The binder covers a β-strand and nearby loops on the surface of a cupin domain-containing protein from Pseudomonadota. It is a nanobody, numbered sequentially along its chain, as is the target. All structures and outcomes here are model predictions, and experiments might show something different.

Target: MPGDQELMVVEVTYPPGGVAPLHRHPVAGAIYIVEGVAESAYGTDEPKQYRAGETLQDRSDLPHTHFRNCDPDRPLRFLTIYVLEAGGSYTLEP

Starting binder: QVQLVESGGGLVQVGGSLRLSCVVSGSIFSSSTVGWYRQAPGKRREMVADINPYDIIEYAGSVKGRFTISRDNAKKTSYLQMNNVKPEDTGVYYCRLKRGRTYWGQGTQVTVSS

Folding the sequences together gives this model.
């Protein structure tokens, strides 16, 4: 059995046109788009768009090289869902 | 010198509201991520909300829809508006400022009573 783990759910809001800096994740997880349109890519992959109701796998094996809110007028809201050791962080700097 | 001073804690009834403030001394406020963490007795300090310099906001799932983080760069102040509070929201609330280094306040107690 795994050790002392917790399911971590975080709601993230980006302002219109917001852009994430380059970052990495220590574990794989899921992103569920609640509102708006996200654009995401890992490593050297081509960016792909995701709309409300869609999900994407948040990868830990490559840097999260591209993530932004495609809508210049509306916010982007999404959930991030990870299983981490208690007290762990789901985002690492590059 | 960077100092963080929390205020606004106290006793609040279940379902009630409370607003916490964190005043930050120092020039790095507007270029830092500011956030609120909480710790109940015997539990780990957990993230409640963060807002970074680009206004990307994160909420723990347990407070989503009930709490709102904001900041005022001119006043070097972050606010945590706590609405519809629950017993599990009881704990010491700490302001956190991060830009490379992490800085913590001394904390303010929030106690939710029925």
């Amino acid at each position: 059995m795994p050790g002392d783990q917790e399911l971590m759910v975080v709601e993230v809001t980006y302002p219109p046109g917001g852009v994430a800096p380059l970052h990495r994740h220590p574990v794989a997880g899921a992103i569920y788009i609640v509102e708006g349109v996200a654009e995401s890519a890992y490593g050297t992959d081509e960016p792909k768009q995701y709309r409300a109701g869609e999900t994407l796998q948040d990868r830990s094996d490559l840097p999260h090289t591209h993530f932004r809110n495609c809508d210049p007028d509306r916010p982007l809201r999404f959930l991030t869902i990870y299983v981490l050791e208690a007290g762990g962080s789901y985002t690492l700097e590059p | 010198q960077v100092q963080l001073v929390e205020s606004g804690g106290g006793l609040v009834q279940v379902g009630g509201s409370l607003r916490l403030s964190c005043v930050v001394s120092g020039s790095i406020f507007s270029s830092s991520t500011v956030g609120w963490y909480r710790q109940a007795p015997g539990k780990r300090r957990e993230m409640v909300a963060d807002i970074n310099p680009y206004d990307i906001i994160e909420y723990a799932g347990s407070v989503k829809g009930r709490f709102t983080i904001s900041r005022d760069n001119a006043k070097k102040t972050s606010y945590l508006q706590m609405n519809n509070v629950k017993p599990e929201d009881t704990g010491v609330y700490y302001c956190r400022l991060k830009r490379g280094r992490t800085y913590w306040g001394q904390g303010t107690q929030v106690t939710v009573s029925s």

Binder residues I57 and Y59 in CDR2, and G61 in the framework, form backbone hydrogen bonds with target T13, E11 and V9, respectively. Binder I56 rests against target Y14, E58 against V10 and V12, and M47 against V10. Substitutions are always in the binder, and each trial modifies the best design so far, called the template.

## Trial 1: E58K

Q: How does E58K rate as a modification to binding?

A: Neutral, the prediction suggests. This CDR2 lysine lies against target V10 and V12, as the glutamate did, and adds a hydrogen bond to target Y90. Reversing the charge matters little, perhaps because both side chains offer the valines a similar hydrocarbon stem. The template keeps E58.

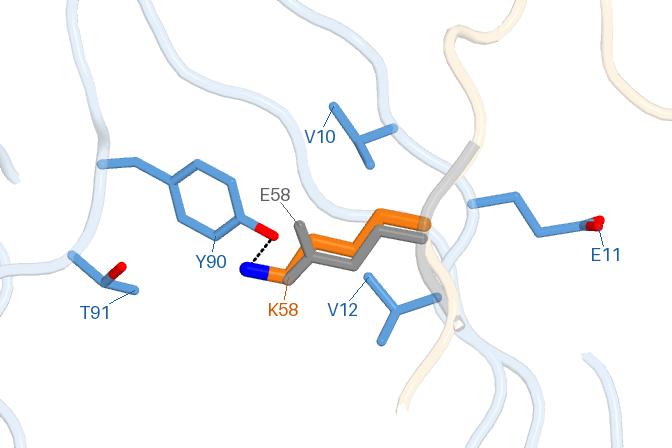
E58K beside target V10, V12 and Y90, with the old side chain gray, the new one orange and target residues blue. Dashes in these pictures mark polar contacts in a single prediction; the text follows the consensus of the predictions, so the two can differ.

## Trial 2: I56F

Q: Might I56F make this a weaker binder?

A: Yes, it is predicted to be far weaker. The CDR2 isoleucine leans on target Y14, but with phenylalanine no reliable binding arrangement emerges. A flat, rigid ring may be a poor replacement for a compact branched side chain here. I56 stays.

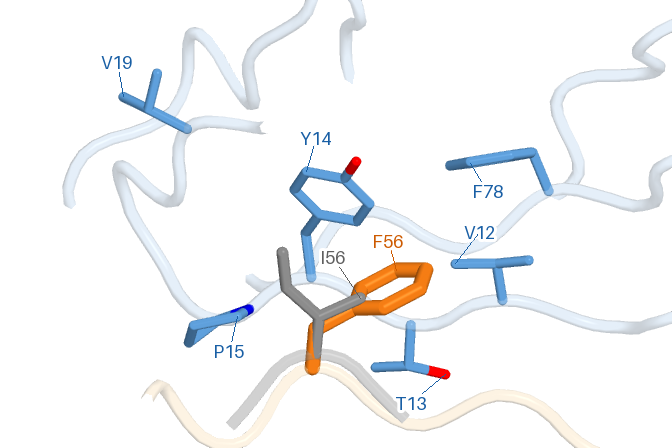
I56F laid onto the template's pose, near target V12, Y14 and P15.

## Trial 3: I56M

Q: How does I56M alter recognition of the target?

A: Predicted recognition worsens sharply, and the binder can no longer be placed with confidence. Methionine is hydrophobic and similar in volume to isoleucine, but unbranched and more flexible. Hydrophobicity alone therefore seems insufficient beside target Y14. The template is unchanged.

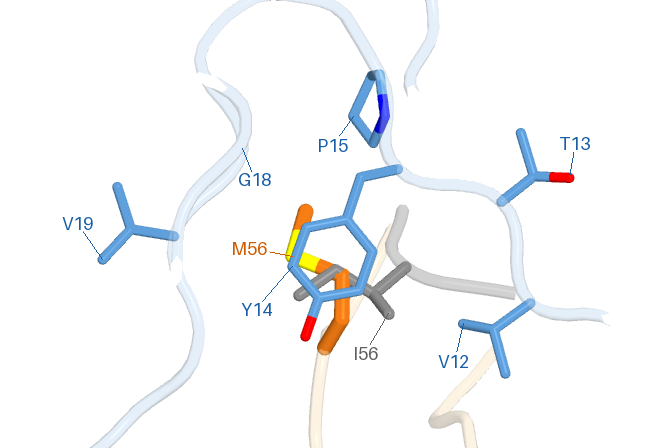
I56M near target Y14, P15 and V19.

## Trial 4: I57T and E58L

Q: Is a variant with I57T and E58L at least as good as the template?

A: No, it is predicted to fall far short, with no dependable pose. Threonine puts a polar group on the residue whose backbone bonds to target T13, while leucine brings a branched side chain to target V10 and V12. Either could disturb the strand pairing, and neither is kept.

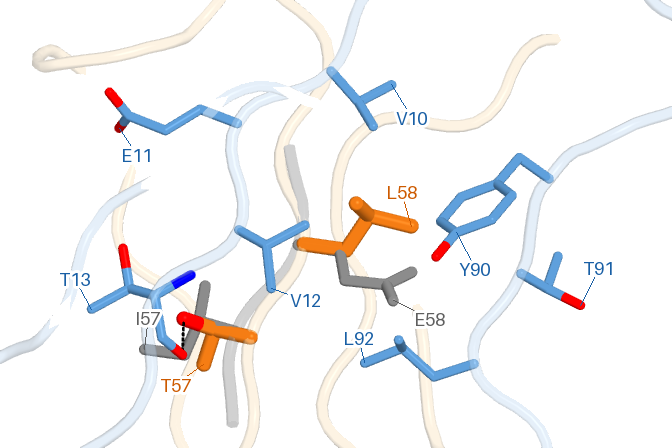
I57T and E58L near target V10, V12 and T13.

## Trial 5: Y54K and I56F

Q: Do Y54K and I56F make the association less stable?

A: Yes, much less stable in the model, which settles on no clear complex. Binder Y54 in CDR2 only grazes target P15, whereas I56 sits against Y14. I56F is enough to cause such a loss alone, so we learn only that lysine does not rescue it. Both are dropped.

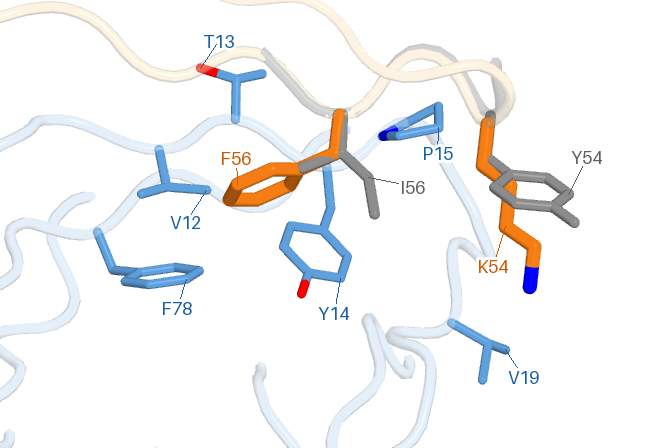
Y54K and I56F laid onto the template's pose, near target Y14 and P15.

## Trial 6: D55L and R99Y

Q: How do D55L and R99Y rate together?

A: Very harmful, according to the prediction, and the pose becomes uncertain. Binder D55 in CDR2 merely brushes target T13 and P15, and R99 in CDR3 has no persistent target contact. Both lose their charge, but these contacts do not explain the result. The template stands.

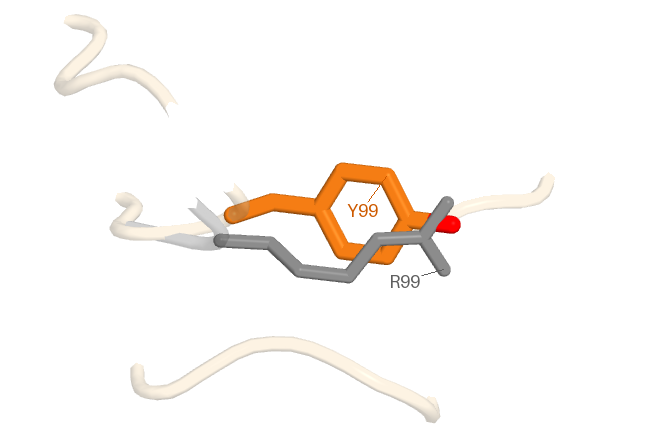
R99Y laid onto the template's pose, with no target residue close enough to draw.

## Trial 7: I56Q and K98I

Q: Would I56Q with K98I give a weaker binder?

A: Yes, far weaker by prediction, with no convincing placement. Glutamine puts a polar, unbranched side chain where isoleucine meets target Y14, while K98 in CDR3 has no lasting contact to lose. Earlier trials make position 56 the likelier cause, though it is not isolated here. Neither is kept.

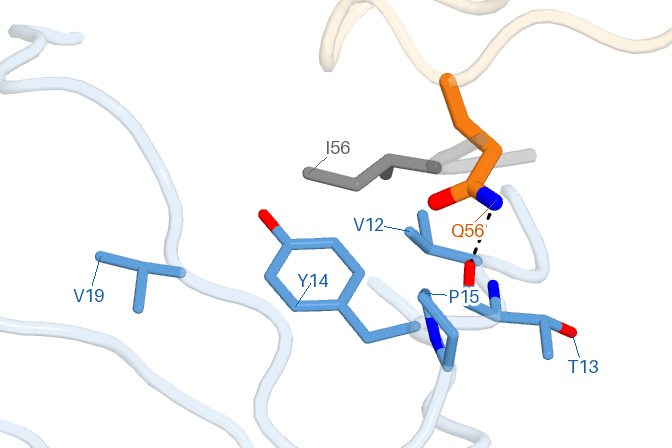
I56Q near target Y14, P15 and V19.

## Trial 8: Y59P

Q: What does Y59P do to recognition?

A: Modelled recognition becomes far worse, and the pose is no longer well defined. Binder Y59 pairs with target E11 through the backbone. Proline lacks an amide hydrogen and restricts backbone geometry, so it probably breaks that pairing. Y59 stays.

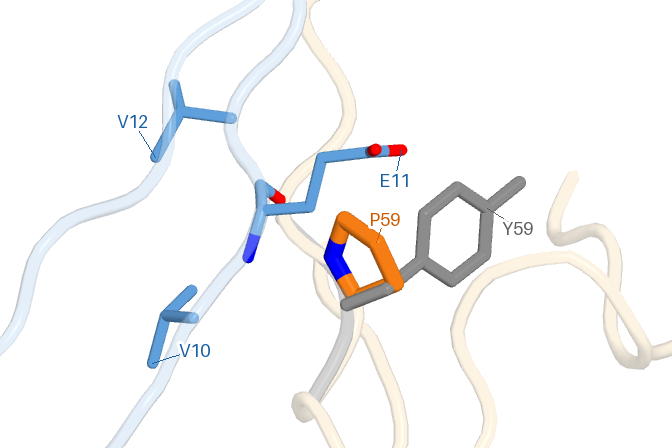
Y59P laid onto the template's pose, near target V10, E11 and V12.

## Trial 9: Y54E and I56V

Q: Does a variant with Y54E and I56V at least match the template?

A: Yes, and it is predicted to surpass it. Binder E54 skims target P15 as the tyrosine did, and V56 still rests on target Y14. Valine keeps isoleucine's β-branching, which suits an extended backbone, with less bulk. The contacts do not reveal which substitution helps, and both enter the template.

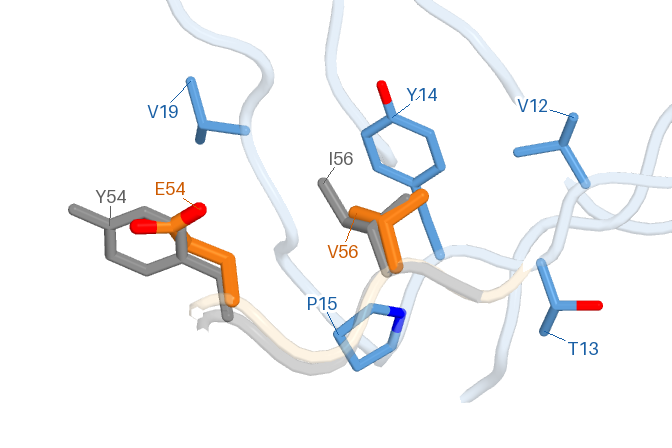
Y54E and I56V near target Y14 and P15.

## Trial 10: E58Y

Q: Does E58Y destabilize the association?

A: No, the computed association becomes more stable. Tyrosine meets the same target residues as glutamate, V10 and V12. Its broad ring plausibly covers these nonpolar side chains better and avoids holding a charge beside them. Y58 joins the template.

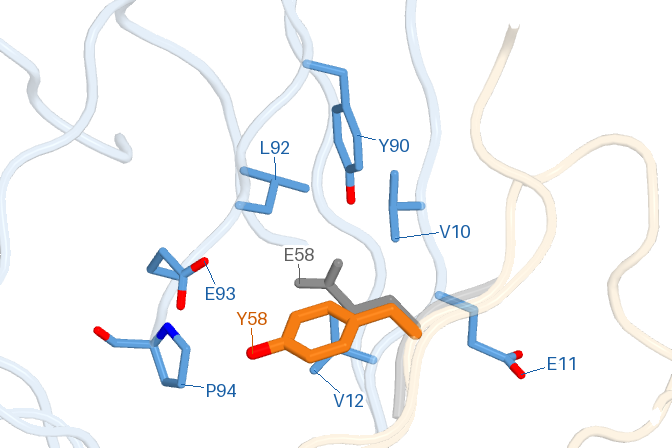
E58Y beside target V10, V12 and Y90.

## Trial 11: N52M

Q: How should N52M be rated for binding?

A: Strongly harmful, in the model. Neither asparagine nor methionine at this CDR2 position touches the target consistently, so the interface contacts offer no explanation. Asparagine might help shape the binder's own loop, but that is conjecture. N52 stays.

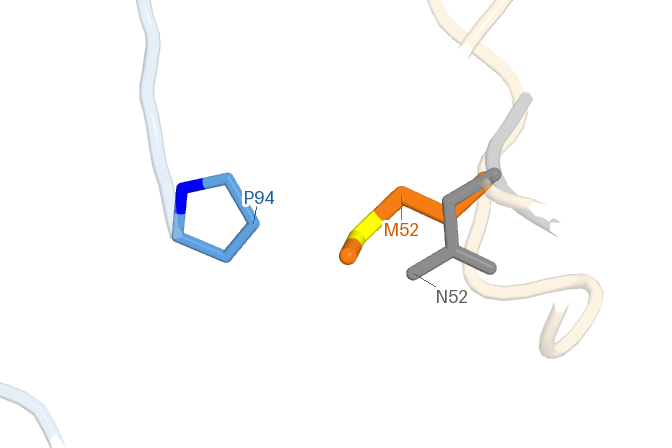
N52M near target P94.

## Trial 12: Y58S

Q: Could Y58S weaken binding?

A: Yes, predicted binding is weaker. Where tyrosine lies against target V10 and V12, serine only just reaches them and E11. Binder M47 also loses its contact with V10, and binder K64 comes close to the similarly charged target R77. Serine seems too small to cover the valines, and Y58 stays.

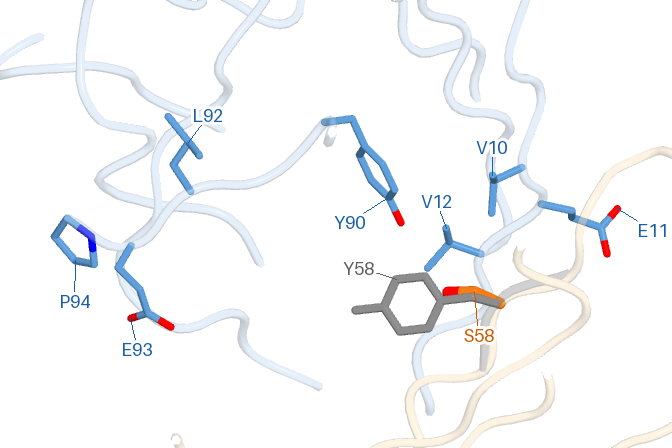
Y58S beside target V10, E11 and V12.

## Trial 13: Y58I

Q: How does Y58I change recognition?

A: Predicted recognition deteriorates greatly, leaving no trustworthy pose. Isoleucine might seem a natural partner for target V10 and V12, yet glutamate, lysine and even serine preserve a pose where it does not. Branching close to the backbone may fit poorly here. The template keeps tyrosine.

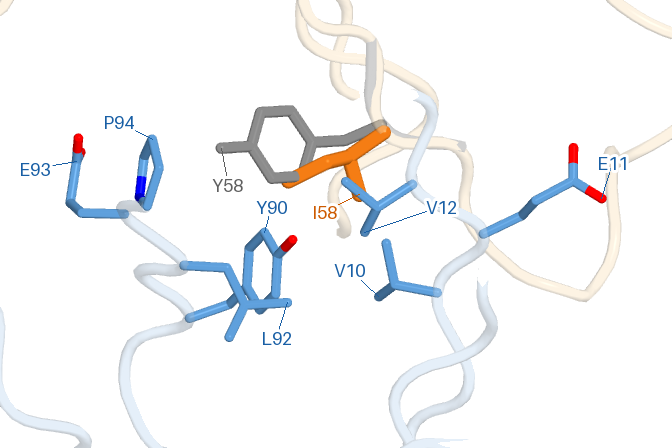
Y58I laid onto the template's pose, near target V10, V12 and Y90.

## Trial 14: Y59R

Q: Does Y59R meet the standard set by the template?

A: Yes, and it exceeds it in the prediction. Arginine retains the backbone hydrogen bond to target E11 and adds a salt bridge with that residue's carboxylate. This charge pairing, unavailable to tyrosine, probably explains the gain. R59 enters the template.

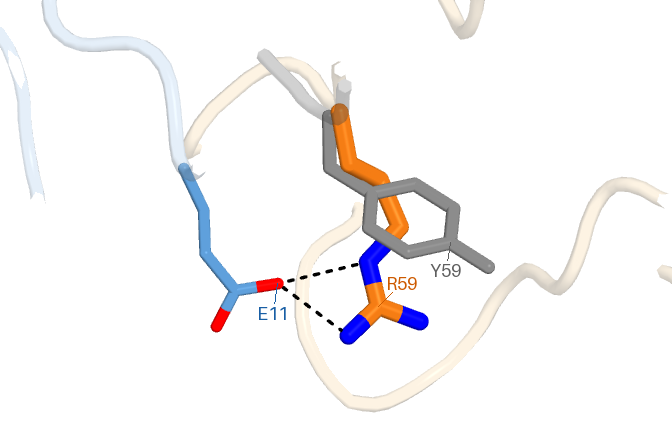
Y59R beside target E11.

## Trial 15: I57P

Q: Is the association less stable with I57P?

A: Yes, it is expected to be far less stable, and no credible pose remains. Binder I57 bonds to target T13 through the backbone. As at position 59, proline probably removes the hydrogen-bond donor or the geometry needed for strand pairing. I57 stays.

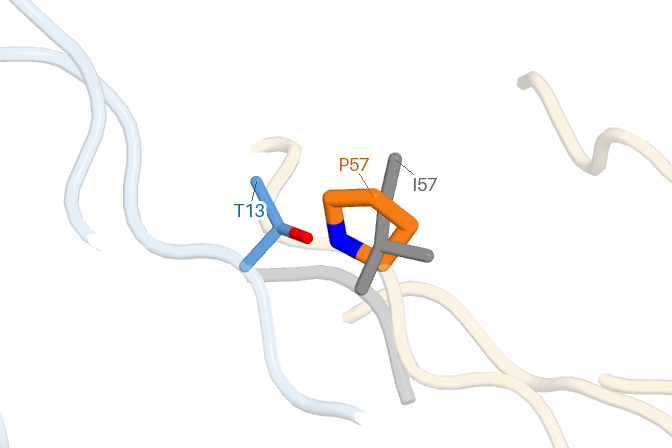
I57P laid onto the template's pose, near target T13.

## Trial 16: V56W and I57N

Q: What rating do V56W and I57N earn together?

A: Severely harmful by prediction, with the binder's placement unresolved. Tryptophan adds considerable bulk beside target Y14, and asparagine is less inclined than isoleucine to form the strand that pairs with target T13. Their effects cannot be separated, and both are discarded.

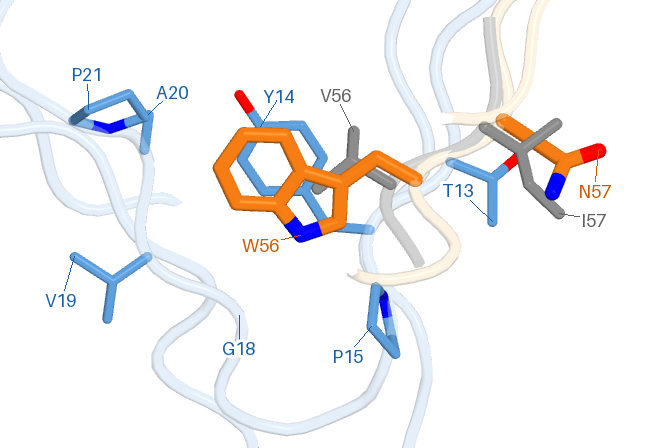
V56W and I57N near target T13, Y14 and P15.

## Trial 17: T33Q and R59G

Q: Might T33Q with R59G make the binder weaker?

A: Yes, the model has it weaker. In CDR1, T33 hydrogen-bonds to target E93, whereas glutamine only brushes L92 and E93. G59 keeps the backbone bond to target E11 but gives up the salt bridge, and binder M47 loses contact with target Y90. Any of these losses could contribute, and the template is retained.

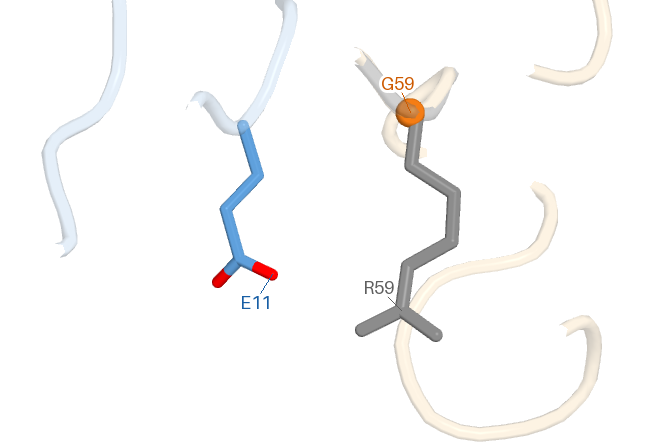
R59G beside target E11.

## Trial 18: E54N and V56Y

Q: How do E54N and V56Y affect recognition?

A: Computed recognition worsens. Binder N54 grazes target P15 as glutamate did. Y56 reaches beyond target Y14 to P15 and G18, and hydrogen-bonds to the backbone of V19. A large ring can thus be accommodated, but the extra contacts bring no net gain. The cost could lie in the tyrosine or in losing E54, and neither substitution is kept.

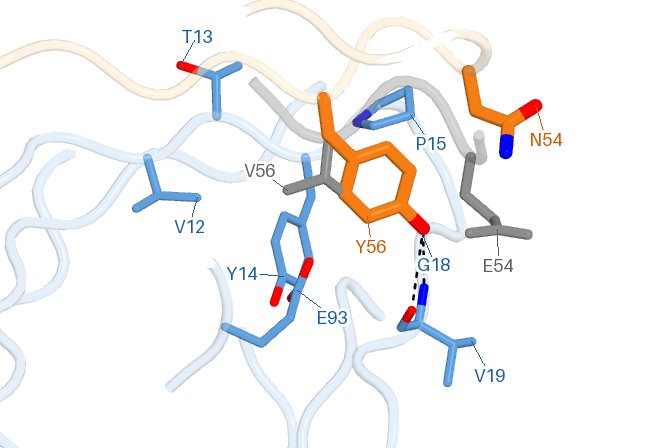
E54N and V56Y near target Y14, P15, G18 and V19.

## Trial 19: D55L

Q: Is the D55L variant at least as good as the template?

A: Yes, it is predicted to roughly match it. Leucine, like aspartate, makes only glancing contact with target T13 and P15. This tolerance points toward R99Y as the problem in trial 6, although the template has since changed. D55 stays.

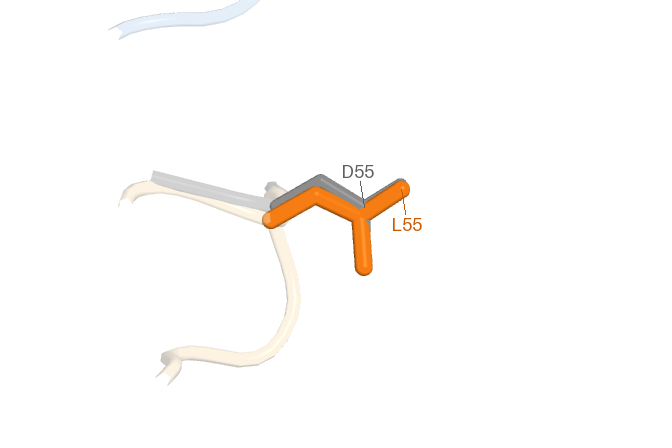
D55L, with no target residue close enough to draw.

## The resulting design

The best design carries Y54E, I56V, E58Y and Y59R. It is predicted to bind far better than the starting binder, with moderate confidence in the modelled interface.

Final binder: QVQLVESGGGLVQVGGSLRLSCVVSGSIFSSSTVGWYRQAPGKRREMVADINPEDVIYRAGSVKGRFTISRDNAKKTSYLQMNNVKPEDTGVYYCRLKRGRTYWGQGTQVTVSS

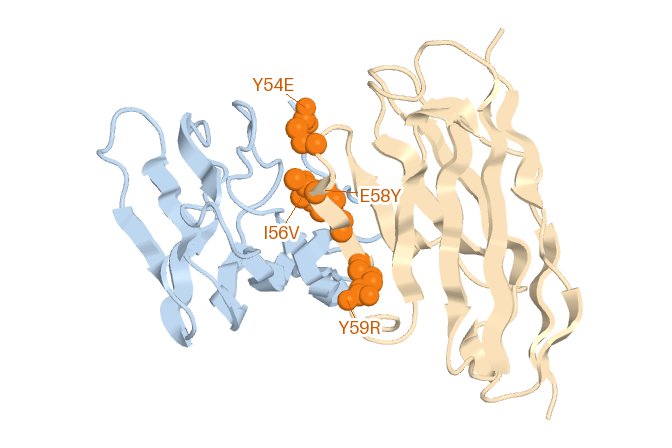
The final complex, with the target pale blue, the binder pale orange and side chains that differ from the start as orange spheres.

## What this target wants

The predictions favor a binder that pairs its backbone with target V9, E11 and T13 through positions 61, 59 and 57. Along that stretch, they favor a compact β-branched residue at 56 against target Y14, isoleucine at 57, tyrosine at 58 over target V10 and V12, and arginine at 59 to pair with the charge of target E11. Binder T33 bonds to target E93, while framework residues M47 and K64 lie against target V10 and Y90, and E11, respectively. Position 55 accepts aspartate or leucine, and the benefit of E54 cannot be separated from that of V56.

The predictions argue against proline at 57 or 59, phenylalanine or methionine at 56, serine or isoleucine at 58, and methionine at 52, even though that position makes no steady contact with the target.